# Designing around an exposed tryptophan on a bacterial nuclease

A tryptophan on a surface loop is the landmark of this binding site. Large, flat and greasy, it gives a small protein something to close around. The target is a putative pre-16S rRNA nuclease from Bacillota, a family associated with trimming ribosomal RNA precursors. Its partner here is a 64-residue minibinder made of three helices. Both the structures and the binding outcomes described below are computed, not measured in a laboratory.

Target sequence: MLEPKRIGALDIGEKRIGVAISDPMFWTAQAYGTVDAVDEQKAFEEIQKIIKEKNIFRLVLGLPKNMNNTLGPSAQRVLTWKERLETIENLELILQDERLSTVSANRILMESGVRRENRKHVVDQIAASYILQTHLDRGVK

Starting binder sequence: QKFYSKEEYRRRLREFRLSIIPLHVLKINAEENGSEEDEKDYKKLENYIKKEFPDFFEFYLLIQ

A model of the two together, with the target as the first chain:
């Protein structure tokens, strides 16, 4: 049996790209790691390797918009990456408006007793997972 | 086995799914840093989730 199908998500930043993947039943979003984005070709090759190794058939990209629904530099970066990722065979790309709240994560970390200094590090690393979980919560066809 | 309204069940399920997100970050950080303190933080959150959502957590483990 080969690797089961999964859905992934990317949080595309200037210097780092956050990666999340789903479980095989598309129930939970799970942090996978980060990719250094300074060398964009190398980053693209690393992302291709992840897609192949985890049998990712759908990739959700967070698209940040300004308050007035215009596209800033961060959004243009995502669109440029979308064009590059469109060259990958058998991969569906989804753009998703990015709106993130860290309130529930902070509450859970505090109530569970995670050290205060570690809470910030955790919260800074959840964006790709939130992007993916929002997609998964709508039901996957 | 506890009875919930449909809305309360969906709310608790969403809370569970959102709690898994920081759990996986803590797991990765503990593995990368190799520190006892990071492992303890992972276990603290894992134990909290097990206590608050035992049935959801068992299914989550099953489907990995």
């Amino acid at each position: 049996m080969l690797e089961p199908k999964r859905i992934g998500a990317l949080d595309i930043g200037e210097k780092r790209i956050g990666v999340a993947i789903s479980d095989p039943m598309f129930w939970t979003a799970q942090a996978y790691g980060t990719v250094d984005a300074v060398d964009e070709q190398k980053a693209f090759e690393e992302i291709q390797k992840i897609i192949k190794e985890k049998n990712i058939f759908r990739l959700v990209l967070g698209l940040p918009k300004n308050m007035n629904n215009t596209l800033g530099p961060s959004a243009q970066r995502v669109l440029t990456w979308k064009e590059r990722l469109e060259t990958i065979e058998n991969l569906e790309l989804i753009l998703q408006d990015e709106r993130l709240s860290t309130v529930s994560a902070n509450r859970i970390l505090m109530e569970s007793g995670v050290r205060r200094e570690n809470r910030k590090h955790v919260v800074d690393q959840i964006a790709a997972s939130y992007i993916l979980q929002t997609h998964l919560d709508r039901g996957v066809k | 086995q506890k009875f919930y309204s449909k809305e309360e069940y969906r709310r608790r399920l969403r809370e569970f799914r959102l709690s898994i997100i920081p759990l996986h970050v803590l797991k990765i950080n503990a593995e990368e840093n190799g520190s006892e303190e990071d492992e303890k933080d992972y276990k603290k959150l894992e134990n909290y989730i097990k206590k608050e959502f035992p049935d959801f957590f068992e299914f989550y483990l099953l489907i990995q």

The landmark is the target's W27. In the starting model, the binder surrounds it with L13, F16 and R17 from helix 1 and F56, F59, Y60 and I63 from helix 3. Further along helix 1, I21, V25 and L26 lie against target helices, touching residues such as I126, Y130 and V122. Helix 2 covers a different patch, where D38 and D41 form salt bridges with the target's R115 and Y48 reaches I108 and E111. The site therefore mixes greasy surface with scattered charges, and each round below tests one position against the best design so far.

## Round 1: I21Y

The I21Y mutation makes the modelled interface deteriorate, so I21 stays. This residue sits in the middle of helix 1, where isoleucine touches the target's I126, S129, Y130 and Q133. Tyrosine reaches the same four residues, but two contacts elsewhere disappear: binder I20 with T28, and binder Y60 with W27. The larger ring may crowd a spot that suits a compact side chain, disturbing its neighbours.

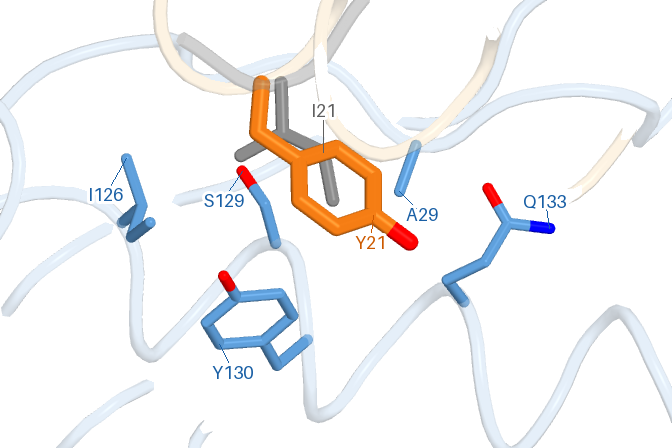
I21Y in close-up, with the old side chain in gray, the new one in orange and the target's A29, I126, S129, Y130 and Q133 in blue. The close-ups each come from a single predicted structure, whose polar contacts are dashed; a bond that most other predictions lack is treated as absent in the text.

## Round 2: R17K

With R17K, the modelled interface improves, and K17 is carried forward. Position 17 lies on helix 1 between the target's W27 and D137. Arginine makes a salt bridge with D137, touches Q133 and hydrogen-bonds to the backbone of W27. Lysine gives up that hydrogen bond but keeps the salt bridge and the Q133 contact, and now rests against W27 itself. A likely reason for the gain is that lysine retains the positive charge D137 needs while laying its greasy chain against the tryptophan.

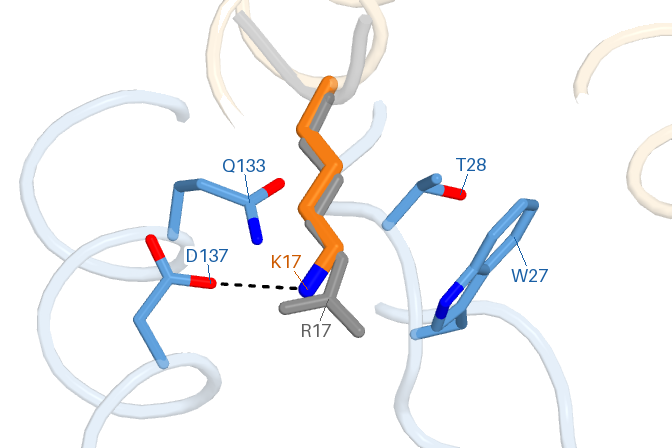
R17K beside the target's W27, T28, Q133 and D137.

## Round 3: L45M

L45M improves the modelled interface again, and M45 joins K17 in the best design so far. On helix 2, leucine touches only the target's S112. Methionine keeps that contact and adds I108 and L109. Elsewhere, binder L26 gains V114, while R14 loses its salt bridge with D137 and S19 loses I108. Methionine's longer, flexible side chain probably helps by covering more of the greasy surface, enough to outweigh those losses in the prediction.

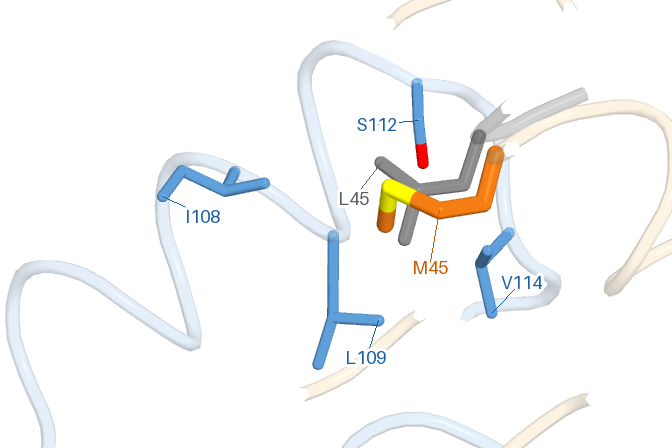
L45M and the target's I108, L109, S112 and V114.

## Round 4: Q64E

Q64E causes a large deterioration in the modelled interface, and Q64 is kept. This is the binder's last residue, in the loop after helix 3, where glutamine hydrogen-bonds to the target's Q30. Glutamate is close in size but negatively charged, and it manages only a marginal contact with Q30. Binder I20 also loses T28. The new charge has no positive partner among the modelled contacts, which may be part of the cost.

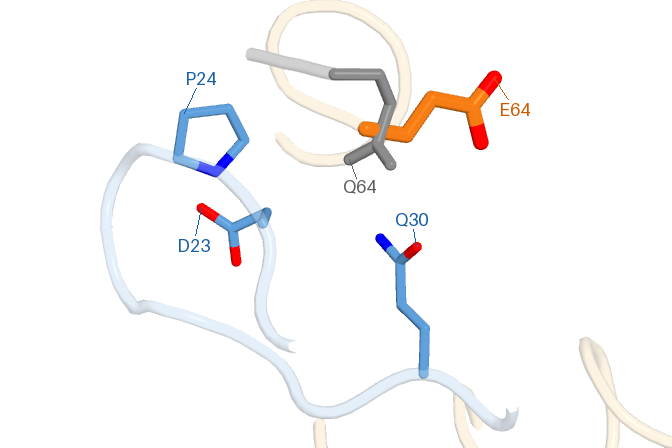
Q64E at the end of the binder, near the target's D23, P24 and Q30.

## Round 5: N29D

N29D leaves the modelled interface about where it was, so the best design so far keeps N29. Near the end of helix 1, asparagine hydrogen-bonds to the target's Q125. Aspartate hydrogen-bonds to H121 instead. Nearby, binder M45 picks up V114 just as L26 lets it go. One polar contact replacing another is a plausible reason for so little net change.

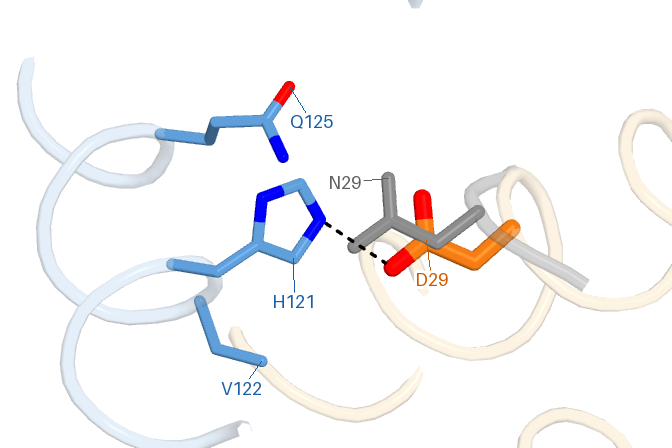
N29D facing the target's H121, V122 and Q125.

## Round 6: I21K

I21K returns to the middle of helix 1, and the modelled interface deteriorates badly; I21 remains. In the current best design, isoleucine touches the target's I126, S129 and Y130. Lysine covers those and adds A29 and Q133, with hydrogen bonds to the Q133 side chain and the A29 backbone. Around it, V25 gains I126, but I20 loses T28, H24 loses A31 and L26 loses V114. More contacts do not mean a better prediction here, perhaps because placing a charge against greasy I126 costs more than the new hydrogen bonds return.

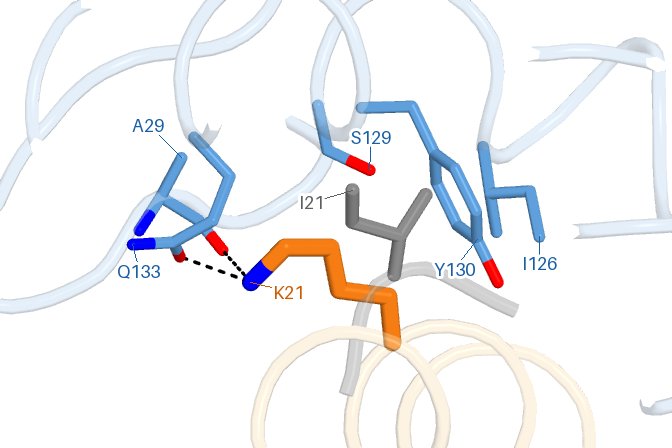
I21K among the target's A29, I126, S129, Y130 and Q133.

## Round 7: E37D

E37D produces no clear change in the modelled interface, and E37 stays. This helix 2 residue lies against the target's R115. Aspartate keeps that contact and adds a salt bridge, which might have been expected to help. However, R115 already has acidic partners in the binder's D38 and D41, so one more may add little.

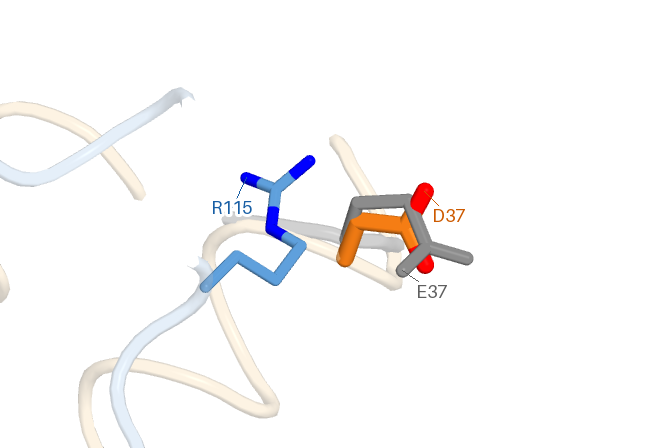
E37D next to the target's R115.

## Round 8: L26W

L26W sharply worsens the modelled interface, so L26 is retained. Leucine sits on helix 1 against the target's V114 and V122, and tryptophan touches the same pair. The changes appear around it: V25 loses Q125, while D41 loses both its hydrogen bond to the R115 backbone and its close packing against that residue. R14 regains a salt bridge with D137, which is not enough to compensate. Tryptophan is much larger than leucine, and the likely problem is that it needs room this position lacks.

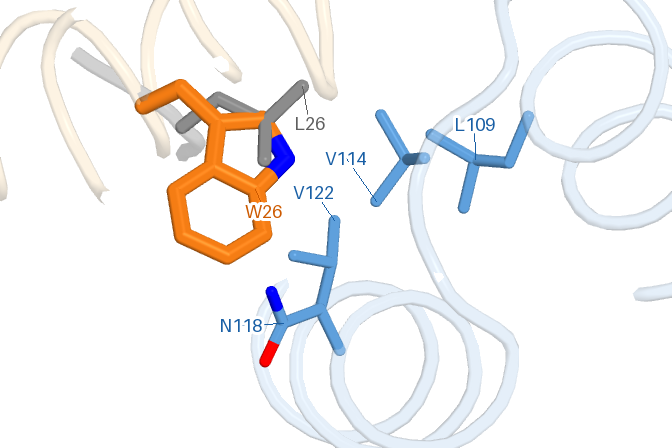
L26W with the target's L109, V114, N118 and V122.

## Round 9: I20M

I20M makes the modelled interface worse, and I20 is kept. Isoleucine, on helix 1, rests against the target's T28, beside W27. Methionine holds no lasting contact with the target. S19 gains I108 and M45 gains V114, but H24 loses A31 and I63 loses D23. The longer, more flexible side chain seems a poorer match for this small contact than compact isoleucine.

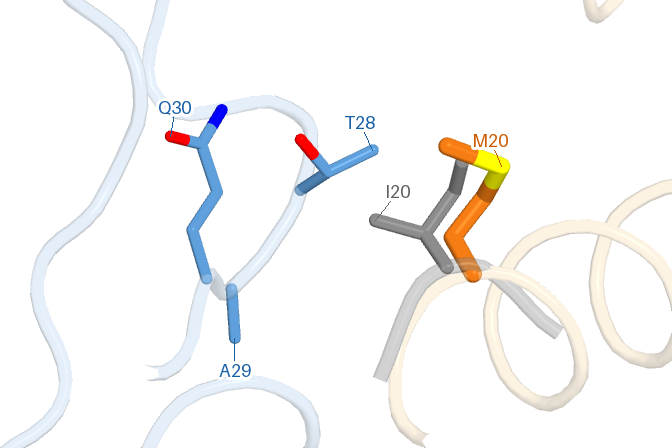
I20M near the target's T28, A29 and Q30.

## Round 10: E37V

E37V severely weakens the modelled interface, leaving E37 in place. Valine still touches the target's R115, just as glutamate does, and no other contact changes, so the contact picture does not account for the size of the drop. One possibility is that a greasy side chain is poorly suited to a position beside a charged arginine, where a polar one can stay at ease with water.

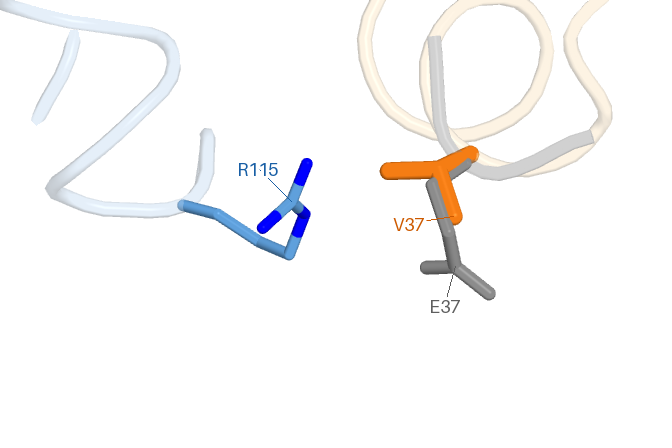
E37V beside the target's R115.

## Round 11: I63R

I63R causes the modelled interface to deteriorate, and I63 stays. Near the end of helix 3, isoleucine touches the target's D23, M25 and W27. Arginine keeps only a faint contact with M25, and L26 loses V114 at a distance. The simplest inference is that a long, charged side chain cannot replace the greasy cover isoleucine gives M25 and W27.

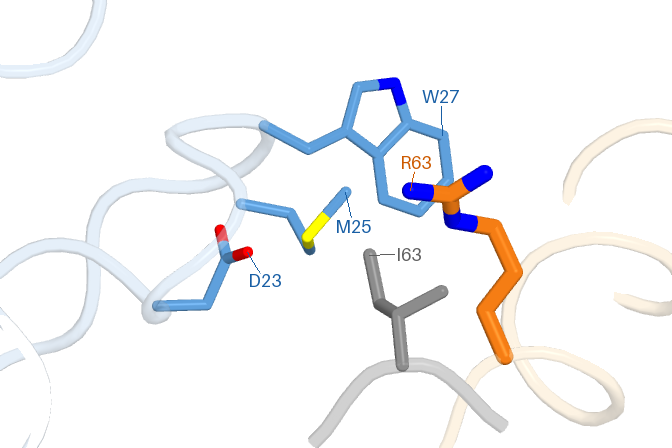
I63R near the target's D23, M25 and W27.

## Round 12: P22L

P22L improves the modelled interface, and L22 joins K17 and M45 in the best design so far. Proline, in helix 1, touches only the target's L109. Leucine keeps L109 and adds A105 and I108. Its neighbour L18 also gains S104, A105 and I108, while I21 gives up Y130. Leucine's larger greasy side chain probably fills this hydrophobic patch more fully.

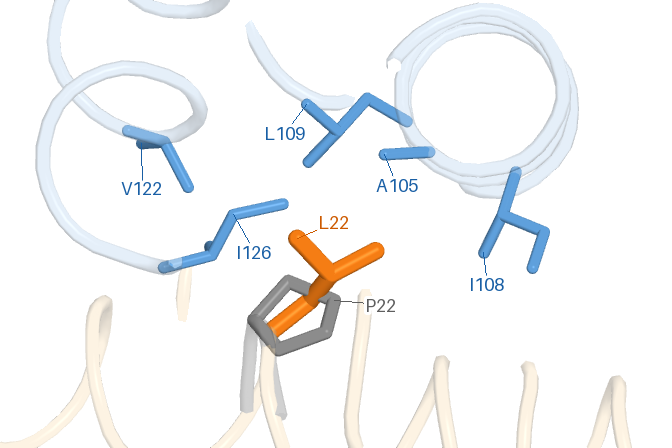
P22L against the target's A105, I108, L109, V122 and I126.

## Round 13: K44R

K44R makes little difference to the modelled interface, so K44 is kept. On helix 2, lysine touches the target's G113 and hydrogen-bonds to its backbone. Arginine still touches G113 but loses the hydrogen bond, and its positive charge lies close to that of R115. Those changes look unfavourable, yet the prediction barely moves; the contacts do not say what offsets them.

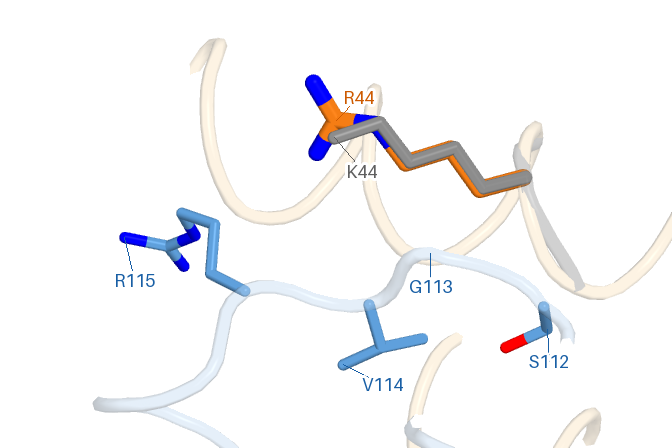
K44R with the target's S112, G113, V114 and R115.

## Round 14: E37R

E37R leaves the modelled interface essentially level, and E37 remains. Arginine still touches the target's R115, although two positive charges now sit close together. Since aspartate and arginine both hold steady here while valine does not, being polar seems to matter more at this position than the sign of the charge.

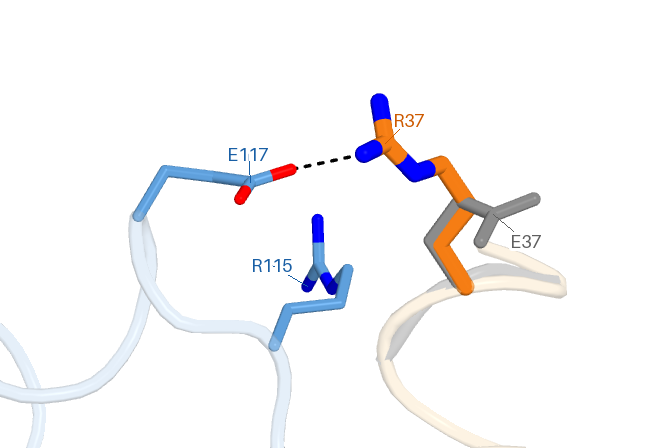
E37R near the target's R115 and E117.

## Round 15: I20Y

I20Y brings a steep decline in the modelled interface, and I20 stays. Tyrosine, like methionine before it, has no lasting contact with the target. The disturbance spreads further this time: L13, F16 and K17 all lose W27, while L22 gains I126. A bulky ring probably does not fit beside T28 without disrupting the binder's hold on the tryptophan.

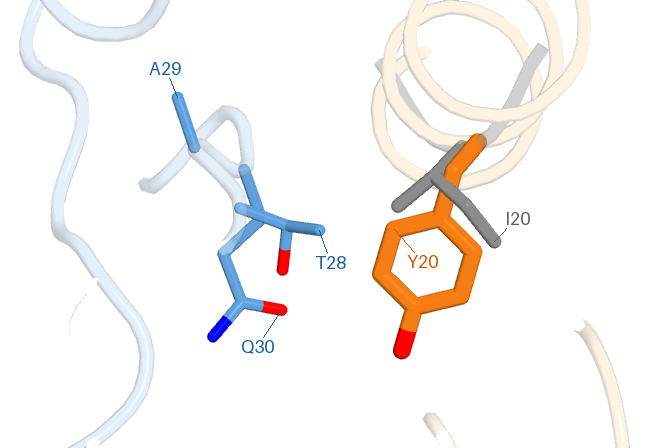
I20Y near the target's T28, A29 and Q30.

## Round 16: H24Q

H24Q makes the modelled interface worse, so H24 is kept. On helix 1, histidine rests against the target's Q30 and A31; glutamine reaches both only weakly. I20 loses T28, F56 loses W27 and I63 loses D23, with a new contact between Y60 and T28 as the one gain. Histidine's flat ring may simply cover this strand better than glutamine's slender chain.

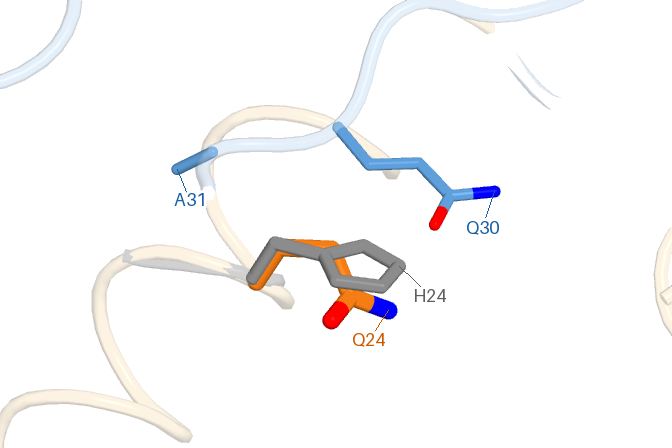
H24Q beside the target's Q30 and A31.

## The best design

The best design overall carries R17K/L45M/P22L. Its modelled interface is far better than that of the starting binder, and the prediction of how the two proteins meet is a confident one.

Final binder sequence: QKFYSKEEYRRRLREFKLSIILLHVLKINAEENGSEEDEKDYKKMENYIKKEFPDFFEFYLLIQ

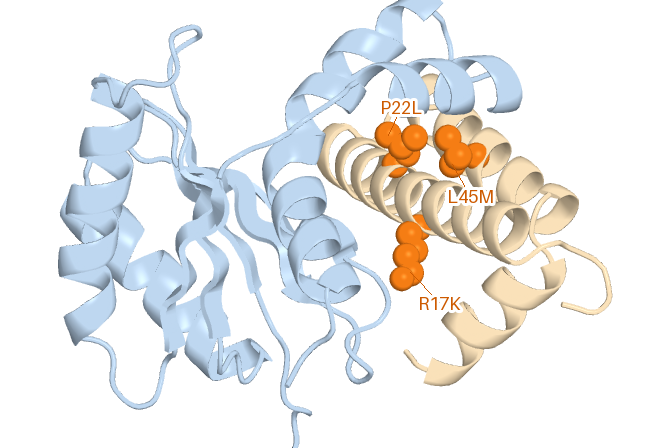
The whole complex, with the target in pale blue, the binder in pale orange and the side chains that differ from the start shown as orange spheres.

## What this target wants from a binder

The predictions favor a greasy grip on W27, supplied by L13 and F16 on helix 1 and by F56, F59 and I63 on helix 3. Of these, only I63 was tested directly, and arginine was a poor replacement. Position 17 favors lysine, which can touch W27 and still pair with D137.

Along helix 1, shape matters as much as greasiness. Positions 20 and 21 favor isoleucine: methionine and tyrosine fared worse at 20, as did tyrosine and lysine at 21. Position 26 favors leucine over tryptophan. Position 22, by contrast, rewards a fuller side chain, with leucine covering A105, I108 and L109. On helix 2, methionine at 45 extends that cover from the other side.

The polar positions differ in how strict they are. Q64 is best left uncharged, and H24 is preferred to glutamine beside Q30 and A31. Asparagine and aspartate are about equal at 29, as are lysine and arginine at 44. Position 37 accepts either charge but not valine. D38 and D41, which hold R115, were never varied, so their importance is inferred from their contacts alone.

What to avoid, on these predictions, is bulk where helix 1 fits closely, charge in the greasy stretches, and the assumption that more contacts always make a better interface.